Substitutions in a minibinder against a YbaB/EbfC family protein

The target was a YbaB/EbfC family DNA-binding protein from Mycobacteriaceae, possibly a single domain of it: MAVYEYPDYQAHAAMVAGMKERIQRMNKVLVRLEQEWDNAGMDARSSNHDVALSVDCKGRLMSLSLAEGCTTRYDHIGLEELINATLKKAVTDMNEETLHIEREIGEEARGS

The starting design was a 78-residue minibinder: SSEPMKLVLRIDLKKRSATIQVLPADADDLTEEEIEEAEAAGFYVVIEPITSDEEEDAFTRNISRFVREFVERVRAAA

A model of the two together, with the target as the first chain:
Amino acid sequence: MAVYEYPDYQAHAAMVAGMKERIQRMNKVLVRLEQEWDNAGMDARSSNHDVALSVDCKGRLMSLSLAEGCTTRYDHIGLEELINATLKKAVTDMNEETLHIEREIGEEARGS
Amino acid sequence: SSEPMKLVLRIDLKKRSATIQVLPADADDLTEEEIEEAEAAGFYVVIEPITSDEEEDAFTRNISRFVREFVERVRAAA
């Protein structure tokens, strides 16, 4: 078999090299996106500051603080309701932050 | 996807306040001696392993138990 077209070989090699560069850029974007998501977190507080909490990038509760004296204002049911409302705010805010990060990194990947 | 985690509850019985944290299971903890010193100073400390993080709400499902324990211990100390 004769390999006739040296230019065809170089065109295929250039296409493969171009594909490798795109994959490398995509991998860099994915690594950076994962790192920024892993570092992302959201805090929230109830309006009376009896509850303060934080969530991670997956919306998991990571910390909760219950302020001095909240047991005089709430029984355990009322305190649970306040915690759940505060958690909902944190998760909502975290979801919005995650979308912002995705848009920001996606625009960088496109070269805009 | 699943790193071992633990819950650390700290109740300050003098201030009637509490914190709950989710930490890696291998995070440095208070030693038994340090826990005993904290309890003598008026704190209550509980450390519980989280057995599965595939149940991403394991801490949330336990909030009711921890809140009840907090309220009960604060009121019992009063």
């Amino acid at each position: 078999m004769a390999v006739y077209e040296y230019p065809d070989y170089q065109a295929h090699a250039a296409m493969v090299a171009g594909m490798k560069e795109r994959i490398q850029r995509m991998n860099k974007v994915l690594v950076r996106l994962e790192q920024e998501w892993d570092n992302a977190g959201m805090d929230a507080r109830s309006s009376n500051h009896d509850v303060a909490l934080s969530v991670d990038c997956k919306g998991r509760l990571m910390s909760l603080s219950l302020a001095e004296g909240c047991t005089t204002r709430y029984d355990h049911i009322g305190l649970e309701e306040l915690i759940n409302a505060t958690l909902k705010k944190a998760v909502t805010d975290m979801n919005e932050e995650t979308l912002h990060i995705e848009r920001e990194i996606g625009e960088e990947a496109r070269g805009s | 996807s699943s790193e071992p985690m633990k819950l650390v509850l700290r109740i300050d019985l003098k201030k009637r306040s509490a914190t709950i944290q989710v930490l890696p299971a291998d995070a440095d903890d208070l030693t038994e001696e340090e826990i005993e010193e904290a309890e003598a100073a008026g704190f209550y400390v509980v450390i519980e392993p989280i057995t599965s993080d595939e149940e991403e709400d394991a801490f949330t499902r336990n909030i009711s138990r921890f809140v009840r324990e907090f309220v009960e211990r604060v009121r019992a100390a009063a």

The site comprised a target strand, M62 to L66, with its flanking loops and nearby helices. The binder's second strand paired with that strand, A18, I20 and V22 making backbone hydrogen bonds to target L66, L64 and M62, respectively. The binder's second helix lay across target residues including L61, T71, H76, L79, E80 and I83.

All structures and binding effects described here were computed, not measured. Each round began from the best design so far, the parent sequence, and was compared with it.

Round 1. S17→T with R68→V was predicted to render the binder less potent at binding the target. On the binder's second strand, threonine only grazed target L66, A67 and E68, as serine had. On its second helix, V68 settled against target H76, which arginine had merely brushed. Binder V71 moved from target H76 to T71, and binder F70 lost target L79. That repacking may have been the cost, and neither substitution was kept.

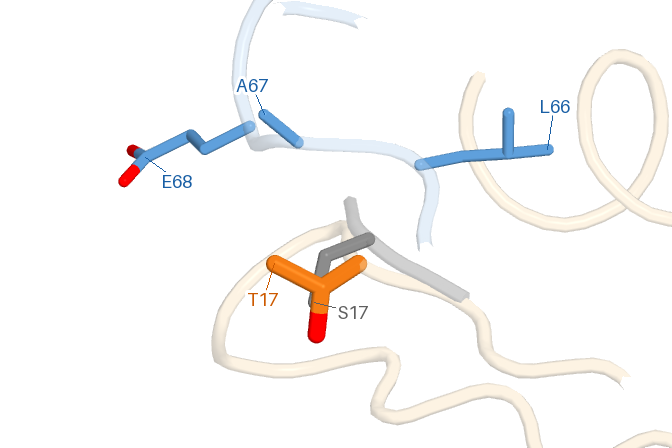
S17→T beside target L66, A67 and E68, with the old side chain in gray, the new one in orange and target residues in blue. Each close-up shows one of several predicted models, with close polar atoms joined by dashes; some don't hold up in repeat predictions, and the text doesn't count them.

Round 2. With E34→Q, the modelled complex was about as tight as with the parent sequence. Neither side chain made lasting contact with the target from this spot on the binder's first helix, which probably explains why removing the charge mattered little. E34 stayed.

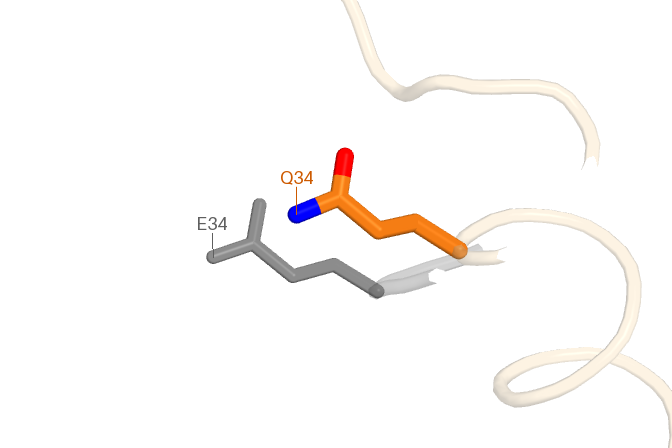
E34→Q, with no target residue near enough to draw.

Round 3. After S17→T and E56→A, predicted binding was far stronger. This time binder T17 rested against target A67 and E68. On the second helix, A56 met target R60, whereas glutamate had had no steady partner. Binder D53 and D57 both gained salt bridges to that arginine, although binder I63 lost target L61. A smaller, neutral residue may have let the arginine reach the two aspartates, but this round could not divide the credit. Both substitutions entered the parent sequence.

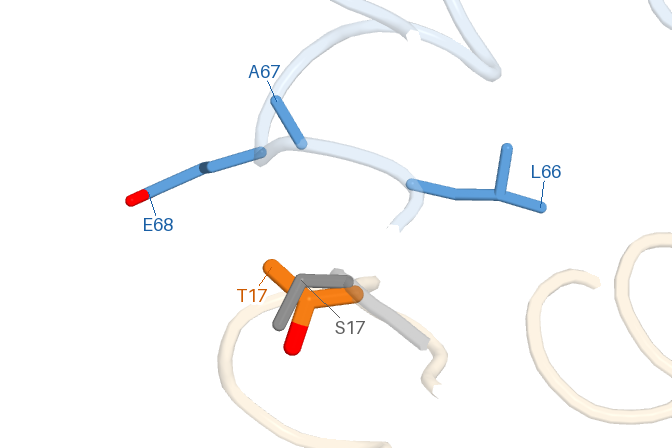
S17→T beside target L66, A67 and E68.

Round 4. For I20→F with R75→L, binding was expected to fall sharply. Binder F20 kept the backbone bond and packing with target L64 and also reached L61 and S63. Binder L75 leaned on target T71, where arginine had only skimmed target D75. Other contacts formed too, but binder A18, I63 and V67 lost their packing with target L66, I83 and H76, respectively. The ring may have crowded the interface, though its effect was not isolated. The pair was dropped.

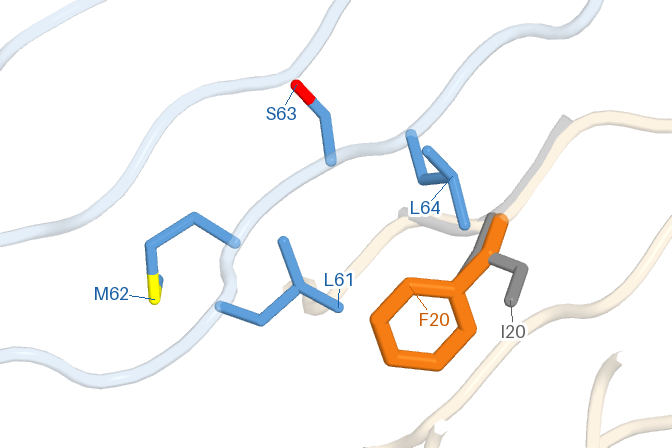
I20→F beside target L61, M62, S63 and L64.

Round 5. The T60→V variant showed a large loss of predicted affinity. T60, on the binder's second helix, had touched target R60, L61 and L87 and hydrogen-bonded to the L61 backbone. The variant could not be placed reliably on the target. Valine is nearly the same shape but has a methyl in place of the hydroxyl, suggesting that the hydrogen bond mattered. T60 stayed.

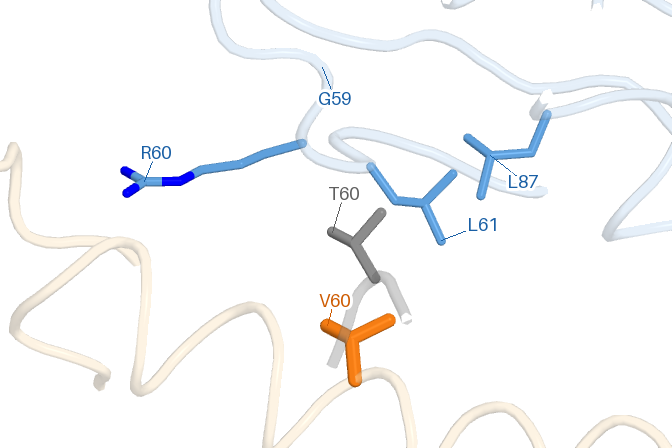
T60→V laid onto the parent's pose, with target G59, R60, L61 and L87.

Round 6. V67→H probably impaired binding severely, according to the prediction. V67, on the binder's second helix, had nestled among target H76, L79 and E80. Histidine yielded no trustworthy bound structure and was discarded. Its larger, more polar ring plausibly fitted poorly in a space that suited a compact hydrocarbon.

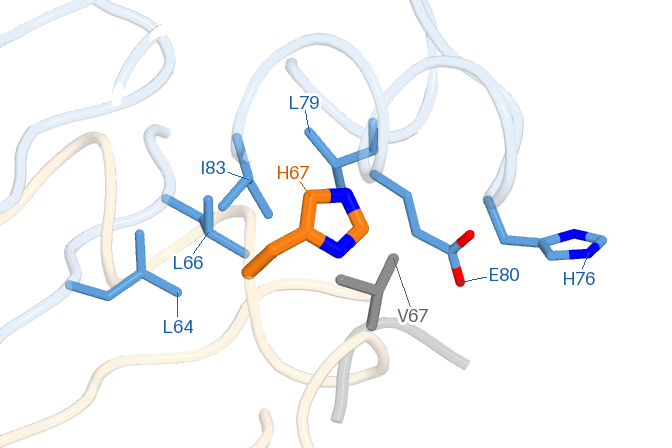
V67→H laid onto the parent's pose, with target L64, L66, H76, L79, E80 and I83.

Round 7. F59→K with V71→A rendered the binder far less potent in the model. Binder F59 had covered target L61, and binder V71 had met target H76. One substitution put a charge beside a leucine and the other shortened a hydrophobic side chain, so either could have hurt. The variant's placement was too uncertain to show new contacts, and it was not kept.

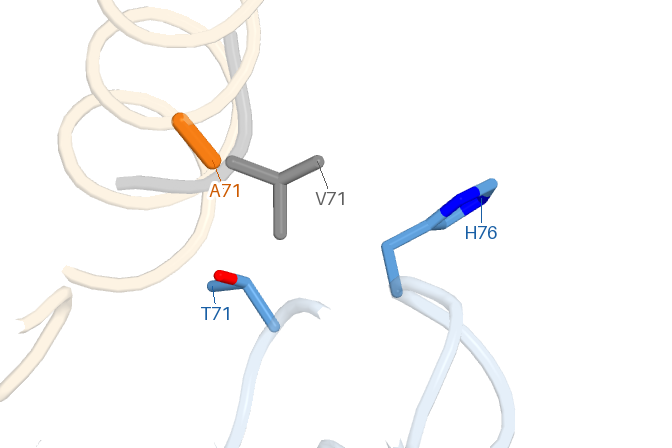
V71→A laid onto the parent's pose, with target T71 and H76.

Round 8. With T17→S and V46→A, the computed complex was likely no tighter or looser than before. Binder position 46, on the third strand, had no stable target contact either way. Restoring S17 reduced the packing against target A67 and E68 to a light touch at no evident cost. This pointed to E56→A as the main contributor in round 3, provided V46→A masked nothing. The parent sequence retained T17 and V46.

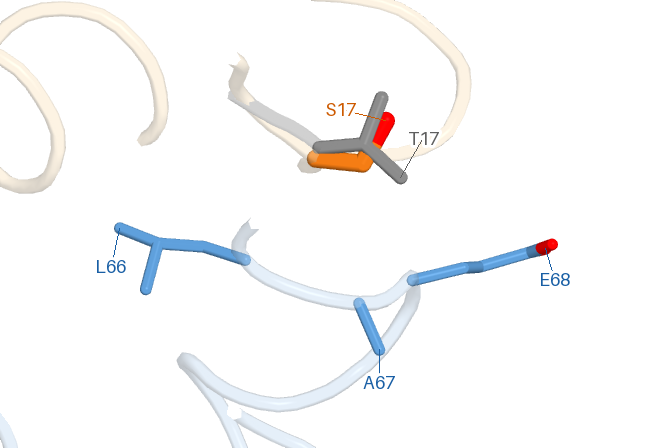
T17→S beside target L66, A67 and E68.

Round 9. After M5→F and T60→E, predicted binding was far weaker, and no dependable complex emerged. M5, on the binder's first strand, had scarcely reached target M62, while binder T60 had bonded to the backbone of target L61. Glutamate is longer, charged and lacks threonine's hydroxyl, so losing that bond was again a plausible cause, although the phenylalanine could have contributed. Both were set aside.

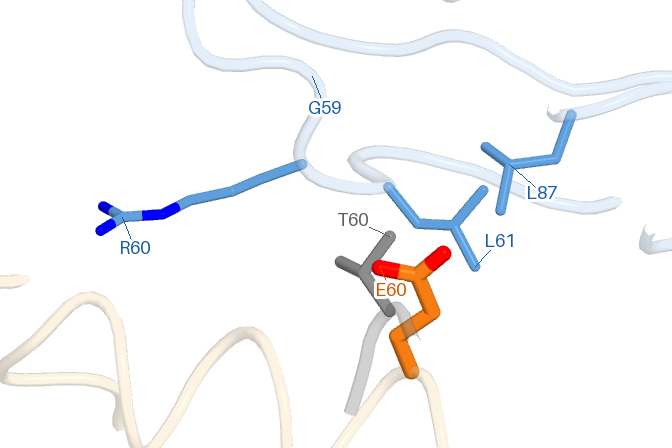
T60→E laid onto the parent's pose, with target G59, R60, L61 and L87.

Round 10. For E32→D, the model expected binding to hold. The substitution shortened a side chain on the binder's first helix while preserving its charge, and neither version engaged the target consistently. It was not carried forward.

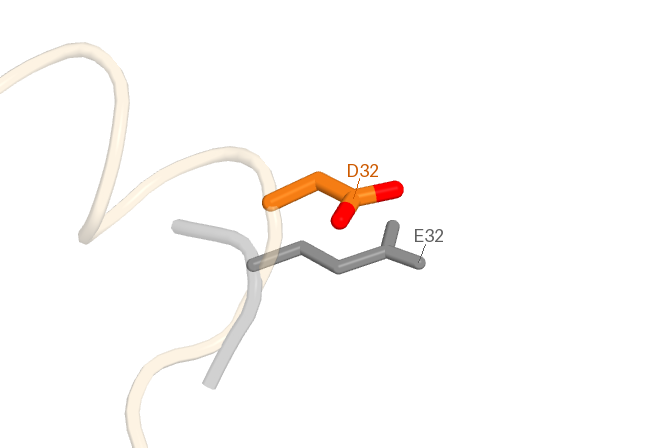
E32→D, with no target residue near enough to draw.

Round 11. The variant with F59→M and R68→Q suffered a large predicted affinity loss. Binder F59 had lain against target L61, and binder R68 had by now come to rest on target H76. The new contacts could not be established. Losing the aromatic surface, the long positive side chain or both may have been responsible, and the parent sequence stood.

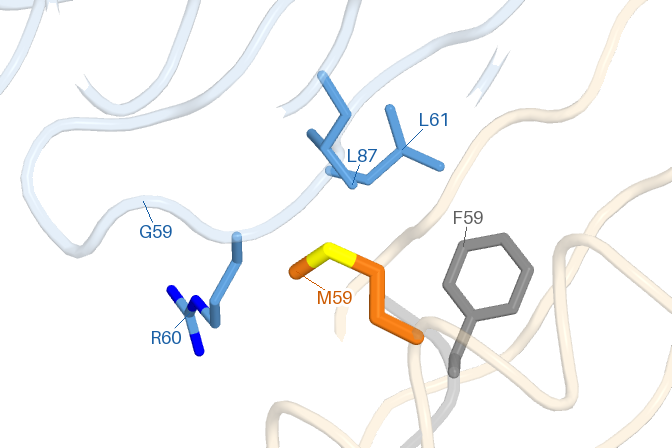
F59→M beside target G59, R60, L61 and L87.

Round 12. V22→D was predicted to impair binding greatly. Binder V22 had held target M62 through both backbone hydrogen bonding and side-chain packing, whereas the variant had no convincing bound position. Aspartate is a poor strand former and a poor partner for methionine, so it may have undermined both interactions. V22 stayed.

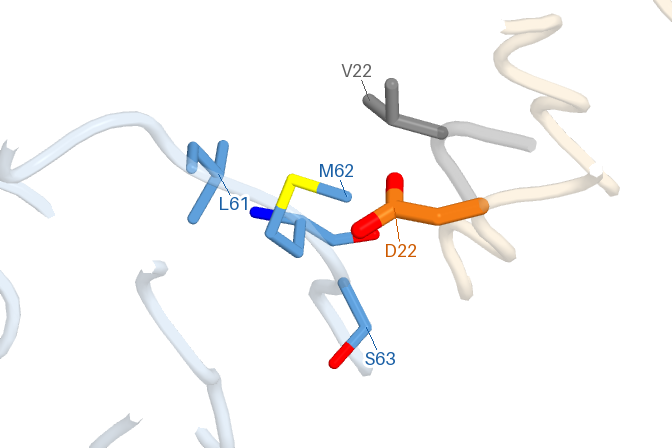
V22→D laid onto the parent's pose, with target L61, M62 and S63.

Round 13. A56→L left the binder's predicted potency about the same. Leucine contacted target R60 as alanine had, while binder D53 lost its packing and D57 its salt bridge with that arginine. The extra nonpolar surface may have offset those losses, suggesting that neutrality mattered more here than small size. A56 was retained.

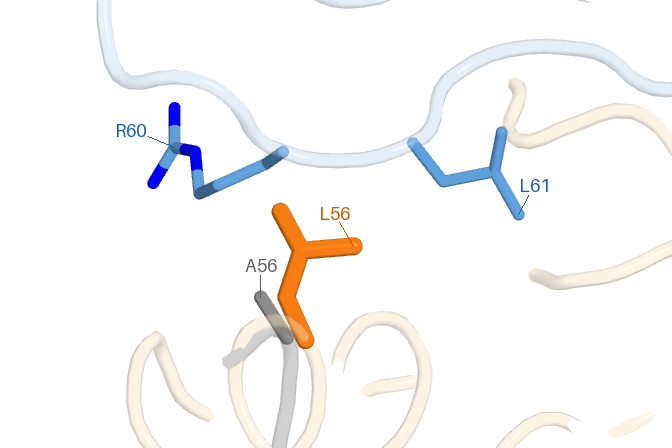
A56→L beside target R60 and L61.

Round 14. With V22→E and R68→F, the modelled complex was likely far looser than with the parent sequence. Binder V22 and R68 had met target M62 and H76, respectively, but their replacements could not be located with confidence. An acid at position 22 echoed round 12, though R68→F may have shared the blame. Neither was adopted.

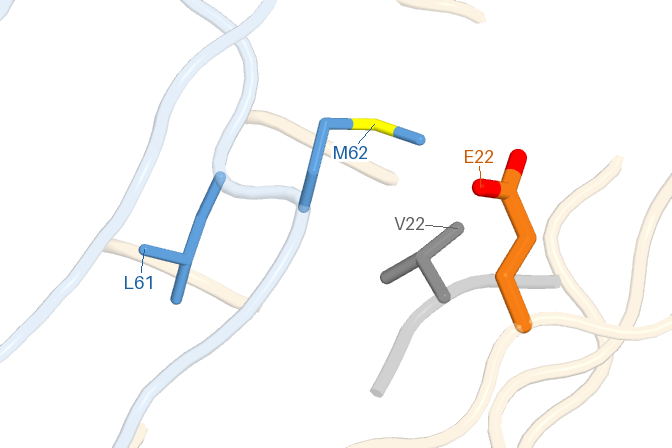
V22→E laid onto the parent's pose, with target L61 and M62.

Round 15. After K15→P, computed binding was much weaker. K15, in the loop before the binder's second strand, had only brushed target E68. Proline pressed against it, but the binder as a whole shifted. Proline restricts the backbone and lacks an amide hydrogen, so it may have distorted the approach to the paired strand. K15 stayed.

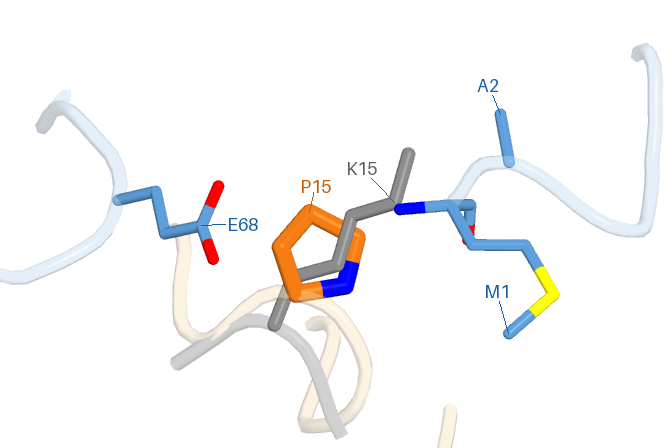
K15→P with the old binder laid onto the new pose, beside target M1, A2 and E68.

Round 16. For L7→A, the model expected binding to rise. Neither residue, on the binder's first strand, kept contact with the target. Elsewhere, binder I63 and F66 gained packing with target L61 and L64, respectively, while binder F59 lost target L61 and binder T60 lost target L87. A smaller side chain may have let the second helix settle differently, but the contacts did not clearly explain the gain. A7 joined the parent sequence.

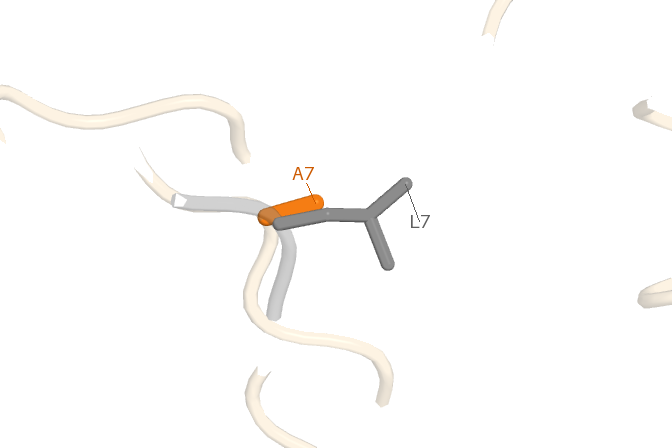
L7→A, with no target residue near enough to draw.

Round 17. The V67→W variant brought a large drop in predicted affinity. Tryptophan kept target L79 but exchanged H76 and E80 for L64, L66 and I83. Binder K15 and R16 gained hydrogen bonds, while binder T17, A18 and F66 lost packing with target E68, L66 and L64, respectively. As with histidine, the ring was probably too bulky, here apparently displacing its neighbours. V67 stayed.

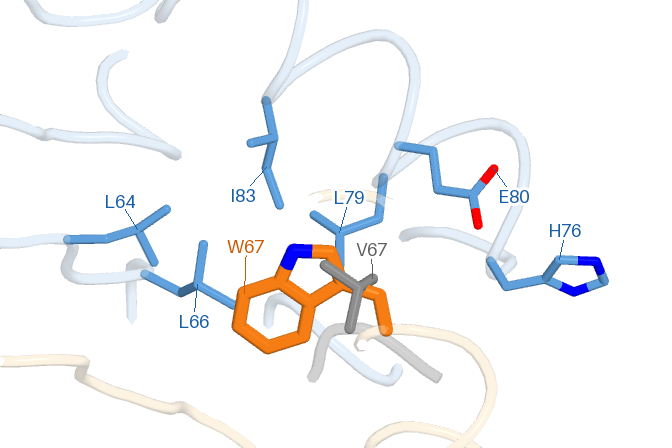
V67→W beside target L64, L66, H76, L79, E80 and I83.

The best design came from round 16, carried L7→A, S17→T and E56→A, and was predicted to bind far better than the start, with a confidently modelled interface: SSEPMKAVLRIDLKKRTATIQVLPADADDLTEEEIEEAEAAGFYVVIEPITSDEEADAFTRNISRFVREFVERVRAAA

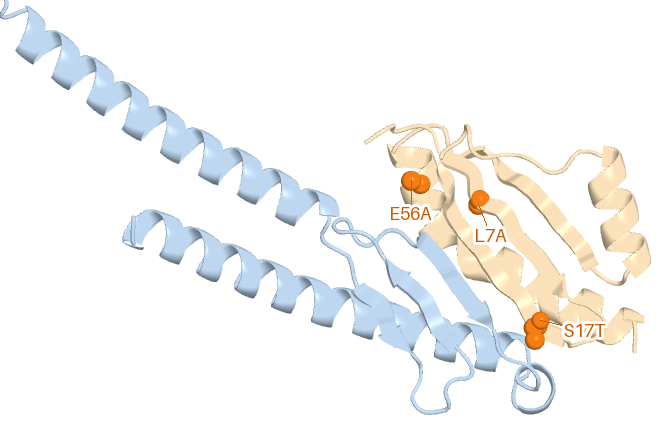
The final complex, with the target in pale blue, the binder in pale orange and side chains that differ from the start as orange spheres.

For this target, the predictions favored a binder strand paired with target M62 to L66, carrying modest hydrophobic side chains at binder A18, I20 and V22. Around target R60, they favored binder D53 and D57 flanking a neutral alanine or leucine at 56, plus the hydroxyl-bearing T60 to bond with the backbone of target L61. Farther along the helix, binder I63, F66, F70, V71, V74 and a compact V67 supplied nonpolar packing, while R68 lay on target H76 and formed a salt bridge with target E80. Away from the interface, alanine was preferred to leucine at binder position 7.

The predictions argued against acids at binder position 22, rings at 67, proline at 15 and giving up threonine at 60. Replacing binder I20, F59, R68 or V71 also called for caution, although each was changed only alongside another substitution.